Mutating a minibinder against the copper chaperone PCu(A)C

The target was the copper chaperone PCu(A)C from Streptomyces goshikiensis.

Target sequence: MTQRPQSPAPAAGDVARWAPPPALAGWTVSGAAGSPPRIAAGNGRVFLPYGNSRDTAAFFEVTNIGGGEDRLTKVTSPSDSVGRTMLSRHESSGRGADTMRMTESVRVPAGATLAMSPFDVSVMTRMNSRWRAGEVVPFVLHFRHSAPVEVLAVVVRPGS

Starting binder sequence: MSKKYSIKSEKGPNFEFESADELLDFAAIRGLITEEEHKELKEASKDPDVDIVKTVKVIDLDGKKYKVEITIIN

Backbone model:
């Protein structure tokens, strides 16, 4: 029996937990080169589809503790149980009602946390083979300027 | 005739949809309603003469409860 090497070391998800630098009034910042993003991600959840549906959504928290902006560009999974993913987000129309639409990427500003939710950024996907509530399903978040980050999602029941 | 298909969260934005089916798919996929609520609303929405205004309780990803109001007016 051959034990495969573990996944690569987390590039942006290490255990460094310092606070981001405070925003300073009067800074002349032009997106200086050498201010890289630094991504940590976790707290994954994915809803268990019910009935004949296989469509669902997953949610993660993504924190950029670095000095440069990044963008979440793609979500994949090493599990065959996870279908094609797409990013969706809330869009304010300026006419009183908001909509959700698919998007190619989502900003993660320096020092910010992207907390995905049913009413804003969501990872739309499908269940290709049966999940159970409480099961853990792996996802990989891909970024424009950072290495991909593996994050586990717990399968949860809707409305629980 | 004023059609309306909306979801209003007590803490979030209002969303409008083009149909009851779009609204109900949105709600189901994003975990806003239970399987029982989905079945009930789907069946009730088939009658174009019936207006639906229903409040459901949702548990967010942090375990906090909030209310969502679903409106289906054909």
């Amino acid at each position: 029996m051959t034990q495969r090497p573990q996944s690569p070391a987390p590039a942006a998800g290490d255990v460094a937990r310092w606070a981001p630098p405070p925003a300073l009034a009067g800074w002349t910042v032009s997106g200086a080169a050498g201010s890289p993003p630094r991504i940590a991600a976790g707290n994954g959840r994915v809803f268990l589809p019910y009935g004949n549906s296989r469509d669902t959504a997953a949610f993660f928290e993504v924190t950029n503790i670095g000095g440069g902006e990044d963008r979440l560009t793609k979500v994949t999974s090493p599990s065959d149980s996870v279908g094609r993913t797409m990013l969706s987000r809330h869009e304010s129309s300026g006419r009183g009602a908001d909509t959700m639409r698919m998007t190619e990427s989502v900003r993660v500003p320096a020092g910010a946390t992207l907390a995905m939710s049913p009413f804003d950024v969501s990872v739309m996907t499908r269940m290709n083979s049966r999940w159970r509530a409480g099961e853990v399903v792996p996802f990989v978040l891909h970024f424009r300027h950072s290495a991909p980050v593996e994050v586990l999602a717990v399968v949860v029941r809707p409305g629980s | 005739m004023s059609k309306k298909y909306s979801i209003k969260s007590e803490k979030g934005p209002n969303f409008e949809f083009e149909s009851a089916d779009e609204l109900l798919d949105f709600a189901a996929i994003r975990g806003l309603i239970t399987e029982e609520e989905h079945k009930e609303l789907k069946e009730a929405s088939k009658d174009p003469d019936v207006d639906i205004v229903k409040t459901v309780k949702v548990i967010d990803l942090d375990g906090k409860k909030y209310k969502v109001e679903i409106t289906i007016i054909n």

Every structure and change in binding described here was predicted by computer rather than measured at the bench.

The first design carried R30Y/E35M. The binder's Arg30, in helix 1, had hydrogen-bonded to target Ser88 and rested against Pro118 and Met124. Its Glu35, in helix 2, had touched target Tyr50 and hydrogen-bonded to the Gly51 backbone. Here's what the pair did: it sharply lowered predicted affinity relative to the start. No reliable binding pose emerged. Losing polar contacts may have mattered, but neither mutation could be singled out.

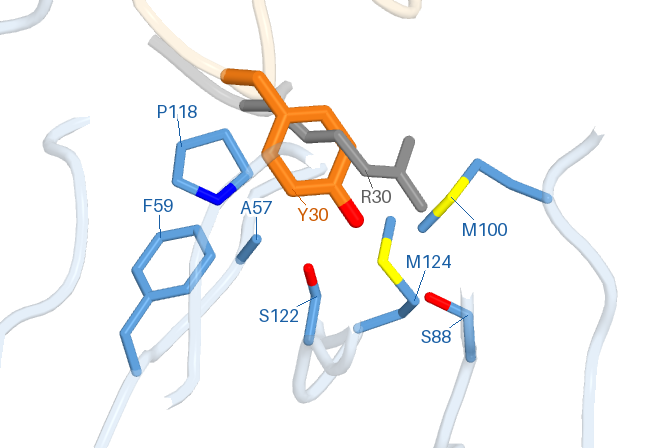
R30Y overlaid on the earlier pose, with the old side chain gray, the new one orange, and target residues including Ser88, Pro118 and Met124 blue. Each close-up shows one of several predicted models, with close polar atoms joined by dashes; the text follows the consensus of the predictions, so the two can differ.

Next came I33M/L61D, both in binder loops. Ile33 had grazed target Pro158, while Leu61 had lain against target Arg45 and Phe59. For this variant, predicted affinity declined steeply, and the binder's placement became uncertain. Aspartate might seem a natural partner for arginine, but a charge beside the phenylalanine ring was plausibly costly.

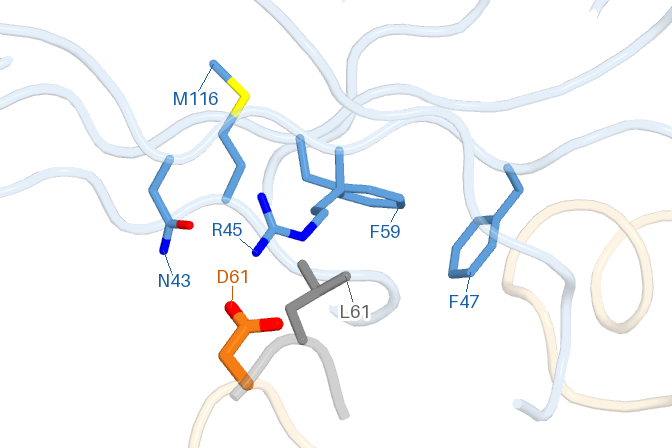
L61D overlaid on the earlier pose, near target Arg45 and Phe59.

L61F put an aromatic ring at that same position, by target Arg45 and Phe59. The mutation left predicted affinity about the same, and the start remained the best design so far. Phenylalanine kept both partners and added target Phe47, Ser117 and Pro118. However, binder Ser9 and Phe15 lost touch with target Phe119, and binder Ile29 lost its backbone hydrogen bond to target Ala57. Gains and losses may have cancelled.

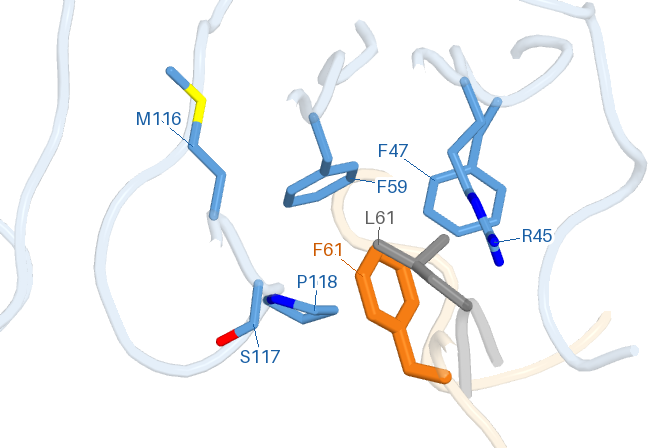
L61F among target Arg45, Phe47, Phe59, Ser117 and Pro118.

A28K/T34Y changed the binder's Ala28, which sat in helix 1 against target Tyr50, and its loop residue Thr34, which brushed target Pro158 and Gly159. Predicted binding worsened greatly, with no convincing pose. Both replacements were much larger, so crowding was one possible cause.

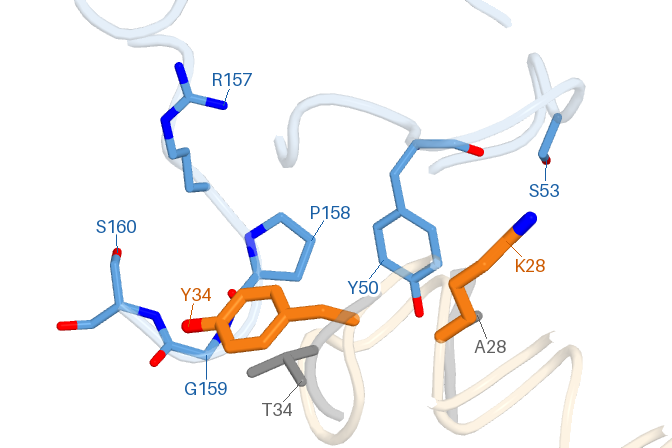
A28K/T34Y overlaid on the earlier pose, near target Tyr50, Pro158 and Gly159.

E35V altered only the binder glutamate that met target Tyr50 and the Gly51 backbone. It lowered predicted affinity by a wide margin, leaving no dependable pose. Valine's side chain cannot hydrogen-bond and tends to suit helices poorly, and either feature could have contributed.

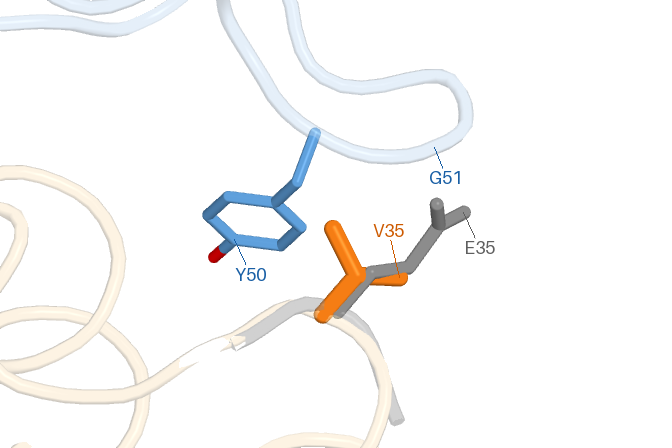
E35V beside target Tyr50 and Gly51.

Then came N14Q/R30W. Binder Asn14, in strand 2, had paired backbone to backbone with target Asp98, and binder Arg30 had reached target Ser88, Pro118 and Met124. For this variant, computed affinity declined severely, and the pose was unresolved. An aromatic ring may fit poorly where the flexible arginine lay, although neither aromatic replacement was tested alone.

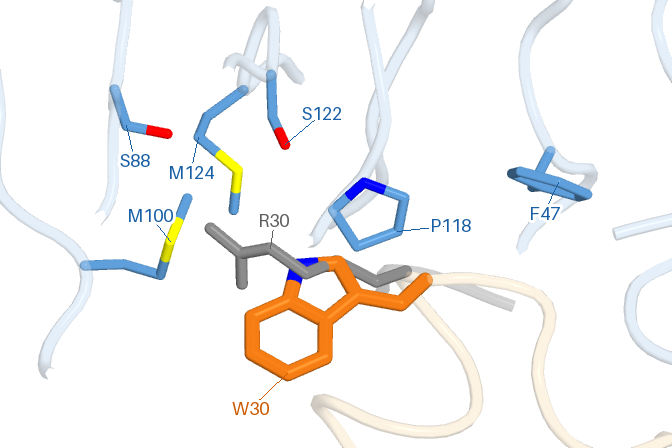
R30W near target Ser88, Pro118 and Met124.

E16Y/G31K replaced the binder's Glu16, in strand 2 against target Ala97, and its loop residue Gly31, in light contact with target Phe47, Pro158 and Gly159. The mutations badly compromised predicted affinity, and the binder could not be placed with confidence. Glycine permits tight turns and close approaches that lysine may have prevented, though the tyrosine could also have contributed.

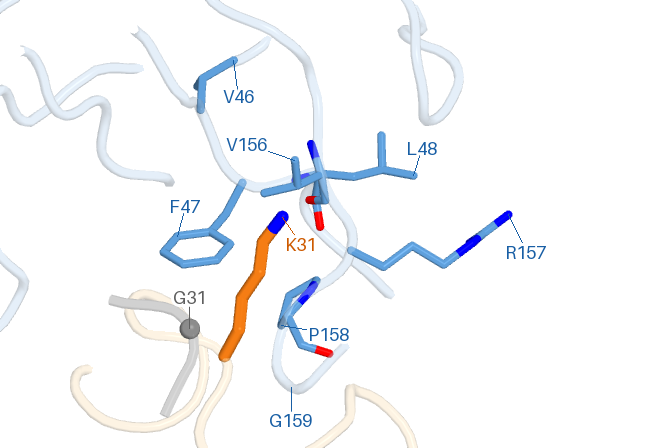
G31K overlaid on the earlier pose, near target Phe47, Pro158 and Gly159.

P13Q changed a proline in the binder's strand 2 that had leaned on target His90 and Asp98. Predicted binding improved greatly, and this became the best design so far, so later designs carried P13Q. The glutamine hydrogen-bonded to the backbone of target Phe119, and binder Val68 came to rest against that same residue. A flexible amide probably helped by reaching a backbone partner that proline could not bond with.

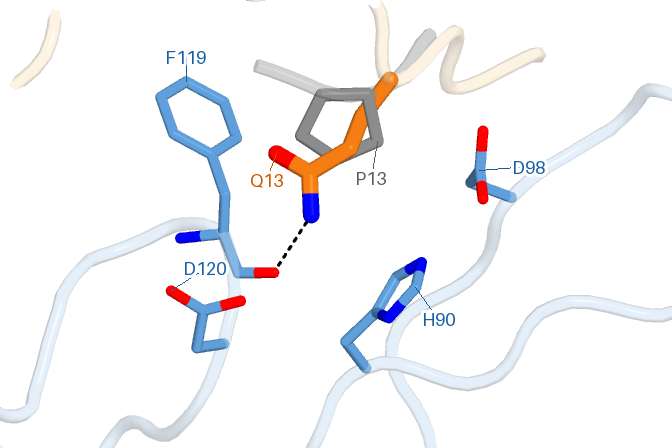
P13Q with target His90, Asp98, Phe119 and Asp120.

L61F was tried on this new background, where binder Leu61 touched target Arg45, Phe59 and Phe60. Here's what it did this time: it lowered predicted affinity. The ring retained Arg45 but lost both phenylalanines, suggesting that leucine fitted this arrangement better. A mutation tolerated in one design need not be tolerated in another.

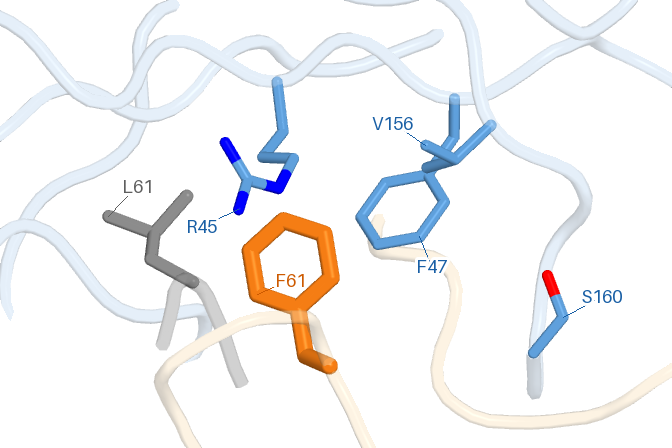
L61F near target Arg45 and Phe47, with the old binder overlaid on the new pose.

A28M lengthened the binder's small side chain facing target Tyr50. For this variant, predicted affinity declined sharply from the best design so far. The binder shifted on the target, and methionine found no stable partner. Its long chain may have been difficult to accommodate in the original orientation.

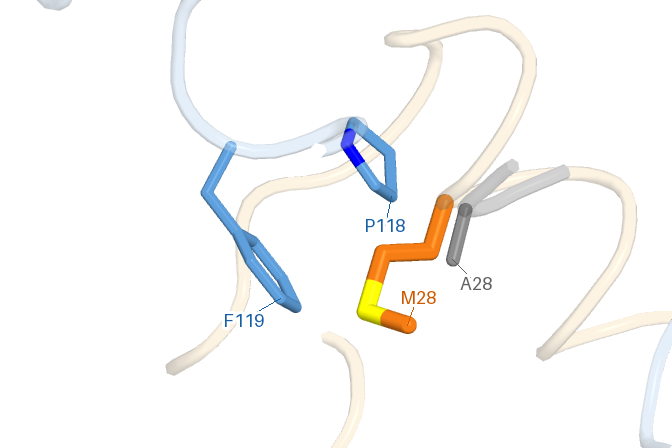
A28M with target Pro118 and Phe119, the old binder overlaid on the new pose.

L61E introduced an acid where the binder's leucine had met target Arg45, Phe59 and Phe60. The mutation severely compromised predicted affinity. Glutamate lost those contacts and lay near target Asp120, another negative charge. Despite some new contacts elsewhere, the backbone bond between binder Ile29 and target Ala57 also disappeared. Lost hydrophobic packing and charge repulsion were likely causes, consistent with the earlier aspartate design.

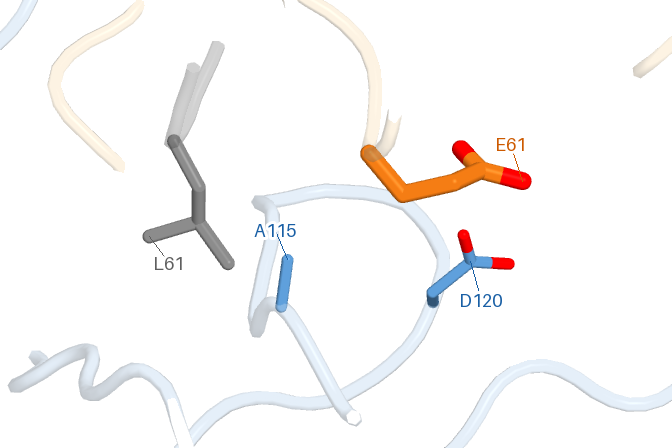
L61E near target Ala115 and Asp120, with the old binder overlaid on the new pose.

F26L/L61I changed the binder's Phe26, in helix 1 against target Met100, together with its Leu61, against target Arg45, Phe59 and Phe60. Modelled binding worsened greatly, and there was no trustworthy pose to inspect. Both positions remained hydrophobic, so size or shape apparently mattered at one or both.

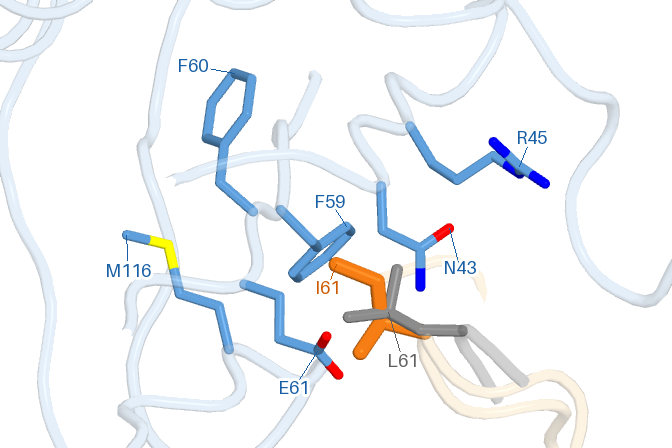
L61I among target Asn43, Arg45, Phe59 and Phe60.

The next design was E16K/I33V. Binder Glu16 by now only skimmed target Asp98, while binder Ile33 hydrogen-bonded through its backbone to target Tyr50. The pair kept predicted affinity essentially unchanged and was not retained. Lysine lightly touched target Gly96 and Asp98, valine preserved the backbone bond, and binder Lys11 gained a salt bridge to target Asp120. Probably neither replaced side chain had contributed much.

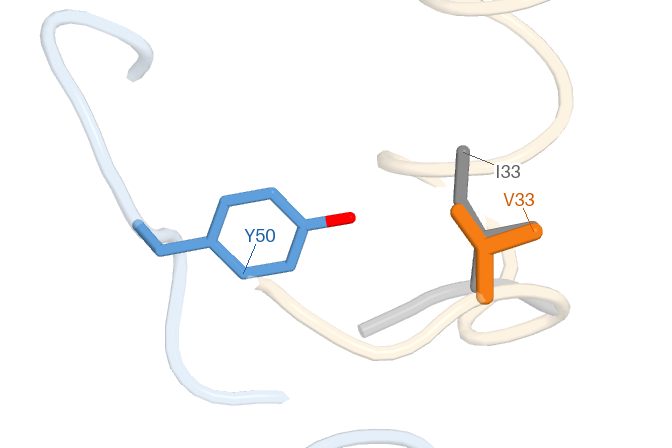
I33V beside target Tyr50.

I29S changed a residue in the binder's helix 1 that had nestled against target Asp55 and Thr56 and made the backbone bond to Ala57. For this variant, predicted affinity declined steeply. Serine kept the bond and the Asp55 contact but lost Thr56. Isoleucine's nonpolar bulk therefore seemed to matter beyond what its backbone supplied.

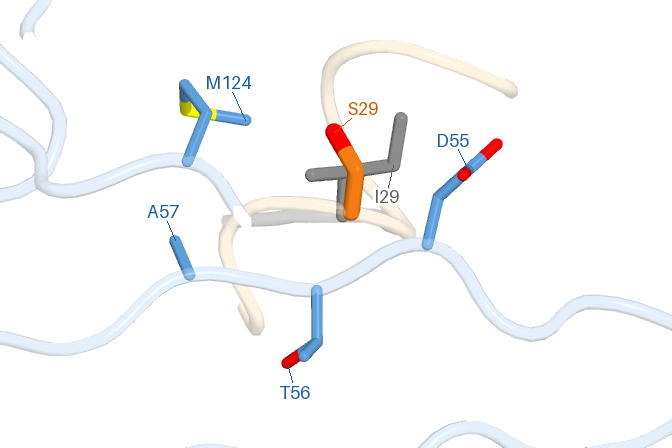
I29S with target Asp55, Thr56 and Ala57.

E35S shortened the binder's Glu35, which in the best design so far lay against target Tyr50. The mutation spared predicted affinity, but was not carried forward. Serine still touched Tyr50 and hydrogen-bonded to the target's Gly51 backbone. Set beside the earlier valine and methionine designs, this suggested that polarity mattered here more than charge.

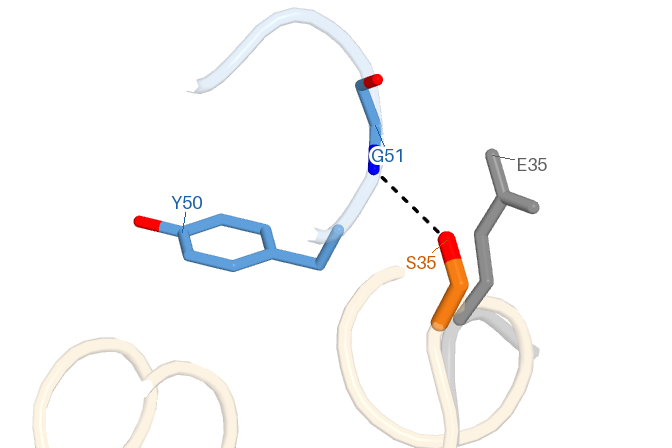
E35S beside target Tyr50 and Gly51.

F15Q replaced a ring in the binder's strand 2 that had contacted target His90, Asp98, Thr99, Met100 and Phe119. Predicted binding worsened drastically. Glutamine hydrogen-bonded to His90 but gave up the ring's packing. That polar contact was apparently a poor exchange for a broad nonpolar surface.

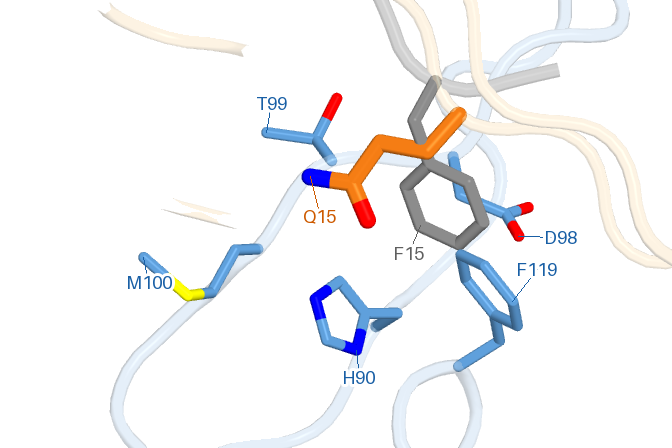
F15Q among target His90, Asp98, Thr99, Met100 and Phe119.

A28I/T71I changed binder Ala28, against target Tyr50, and binder Thr71, in strand 4 with no persistent target contact. Here's what the pair did: it raised predicted affinity, and both mutations joined P13Q in the best design so far. Ile28 touched target Pro158 as well as Tyr50, while Ile71 still had no regular partner. Binder Gly31 gained a backbone bond to target Gly159, and binder Lys11 a salt bridge to target Asp120. Compact, branched isoleucine may have fitted where the longer methionine and lysine did not, but its effect was not separated from that of T71I.

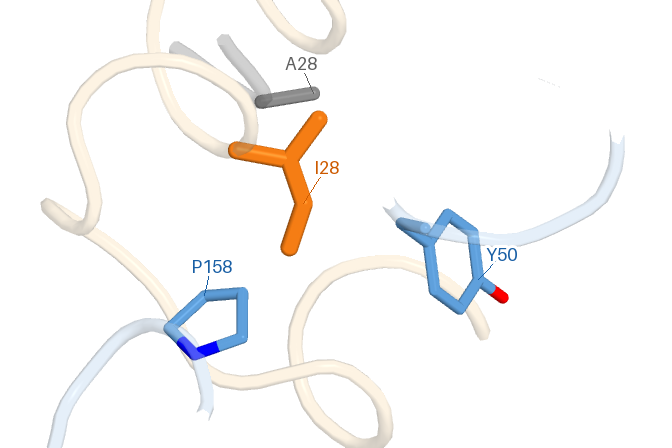
A28I with target Tyr50 and Pro158.

E16W/D60E changed the binder's Glu16, which grazed target Asp98, and its Asp60, in strand 3, which grazed target Arg45. Predicted binding worsened, and the pair was dropped. Tryptophan settled against target Ala97 and the new glutamate against target Ser117, but binder Ile7 lost contact with target Phe119. The added contacts may have come at the expense of packing elsewhere.

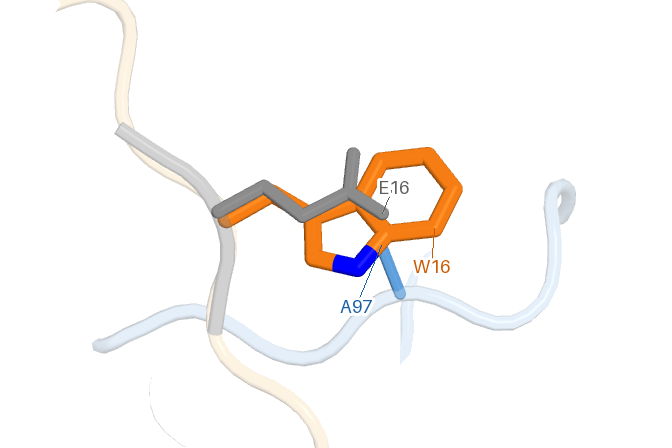
E16W beside target Ala97.

The best design overall was thus P13Q/A28I/T71I, with a confidently modelled interface and far better predicted binding than the start.

Final binder sequence: MSKKYSIKSEKGQNFEFESADELLDFAIIRGLITEEEHKELKEASKDPDVDIVKTVKVIDLDGKKYKVEIIIIN

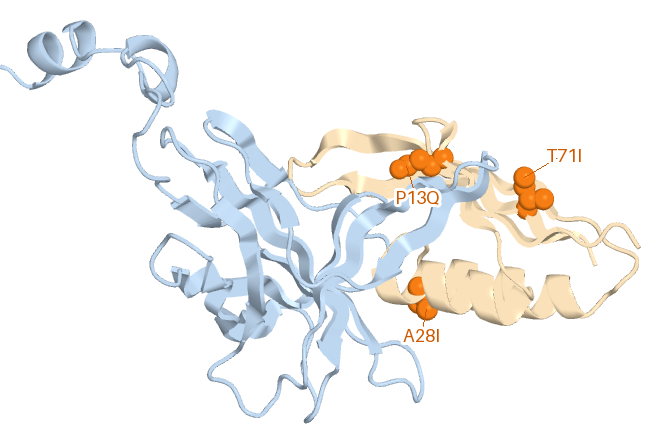
The final complex, with the target pale blue, the binder pale orange and the side chains of P13Q/A28I/T71I as orange spheres.

So what did this target want from a binder? The predictions favored hydrophobic cover over target Met100 and Phe119, centered on the binder's aromatic Phe15 and supported by its Ile7, Phe26, Leu32, Tyr66 and Val68. Alongside, they favored glutamine at binder position 13, which in the final model hydrogen-bonded to target His90 and the Phe119 backbone. They favored isoleucine at binder position 29 against target Asp55 and Thr56, probably isoleucine at 28 against target Tyr50 and Pro158, and leucine at 61 against target Arg45, Phe59 and Phe60. Binder position 35 suited a polar side chain, either glutamate or serine. Backbone hydrogen bonds tied binder Asn14, Ile29 and Gly31 to target Asp98, Ala57 and Gly159, respectively.

On the binder, the predictions argued against polar replacements at 15 and 29, an acid or a larger ring at 61, a long side chain at 28 and valine at 35. Less certainly, because the evidence came from paired mutations, they favored leaving Phe26, Arg30 and Gly31 as they were.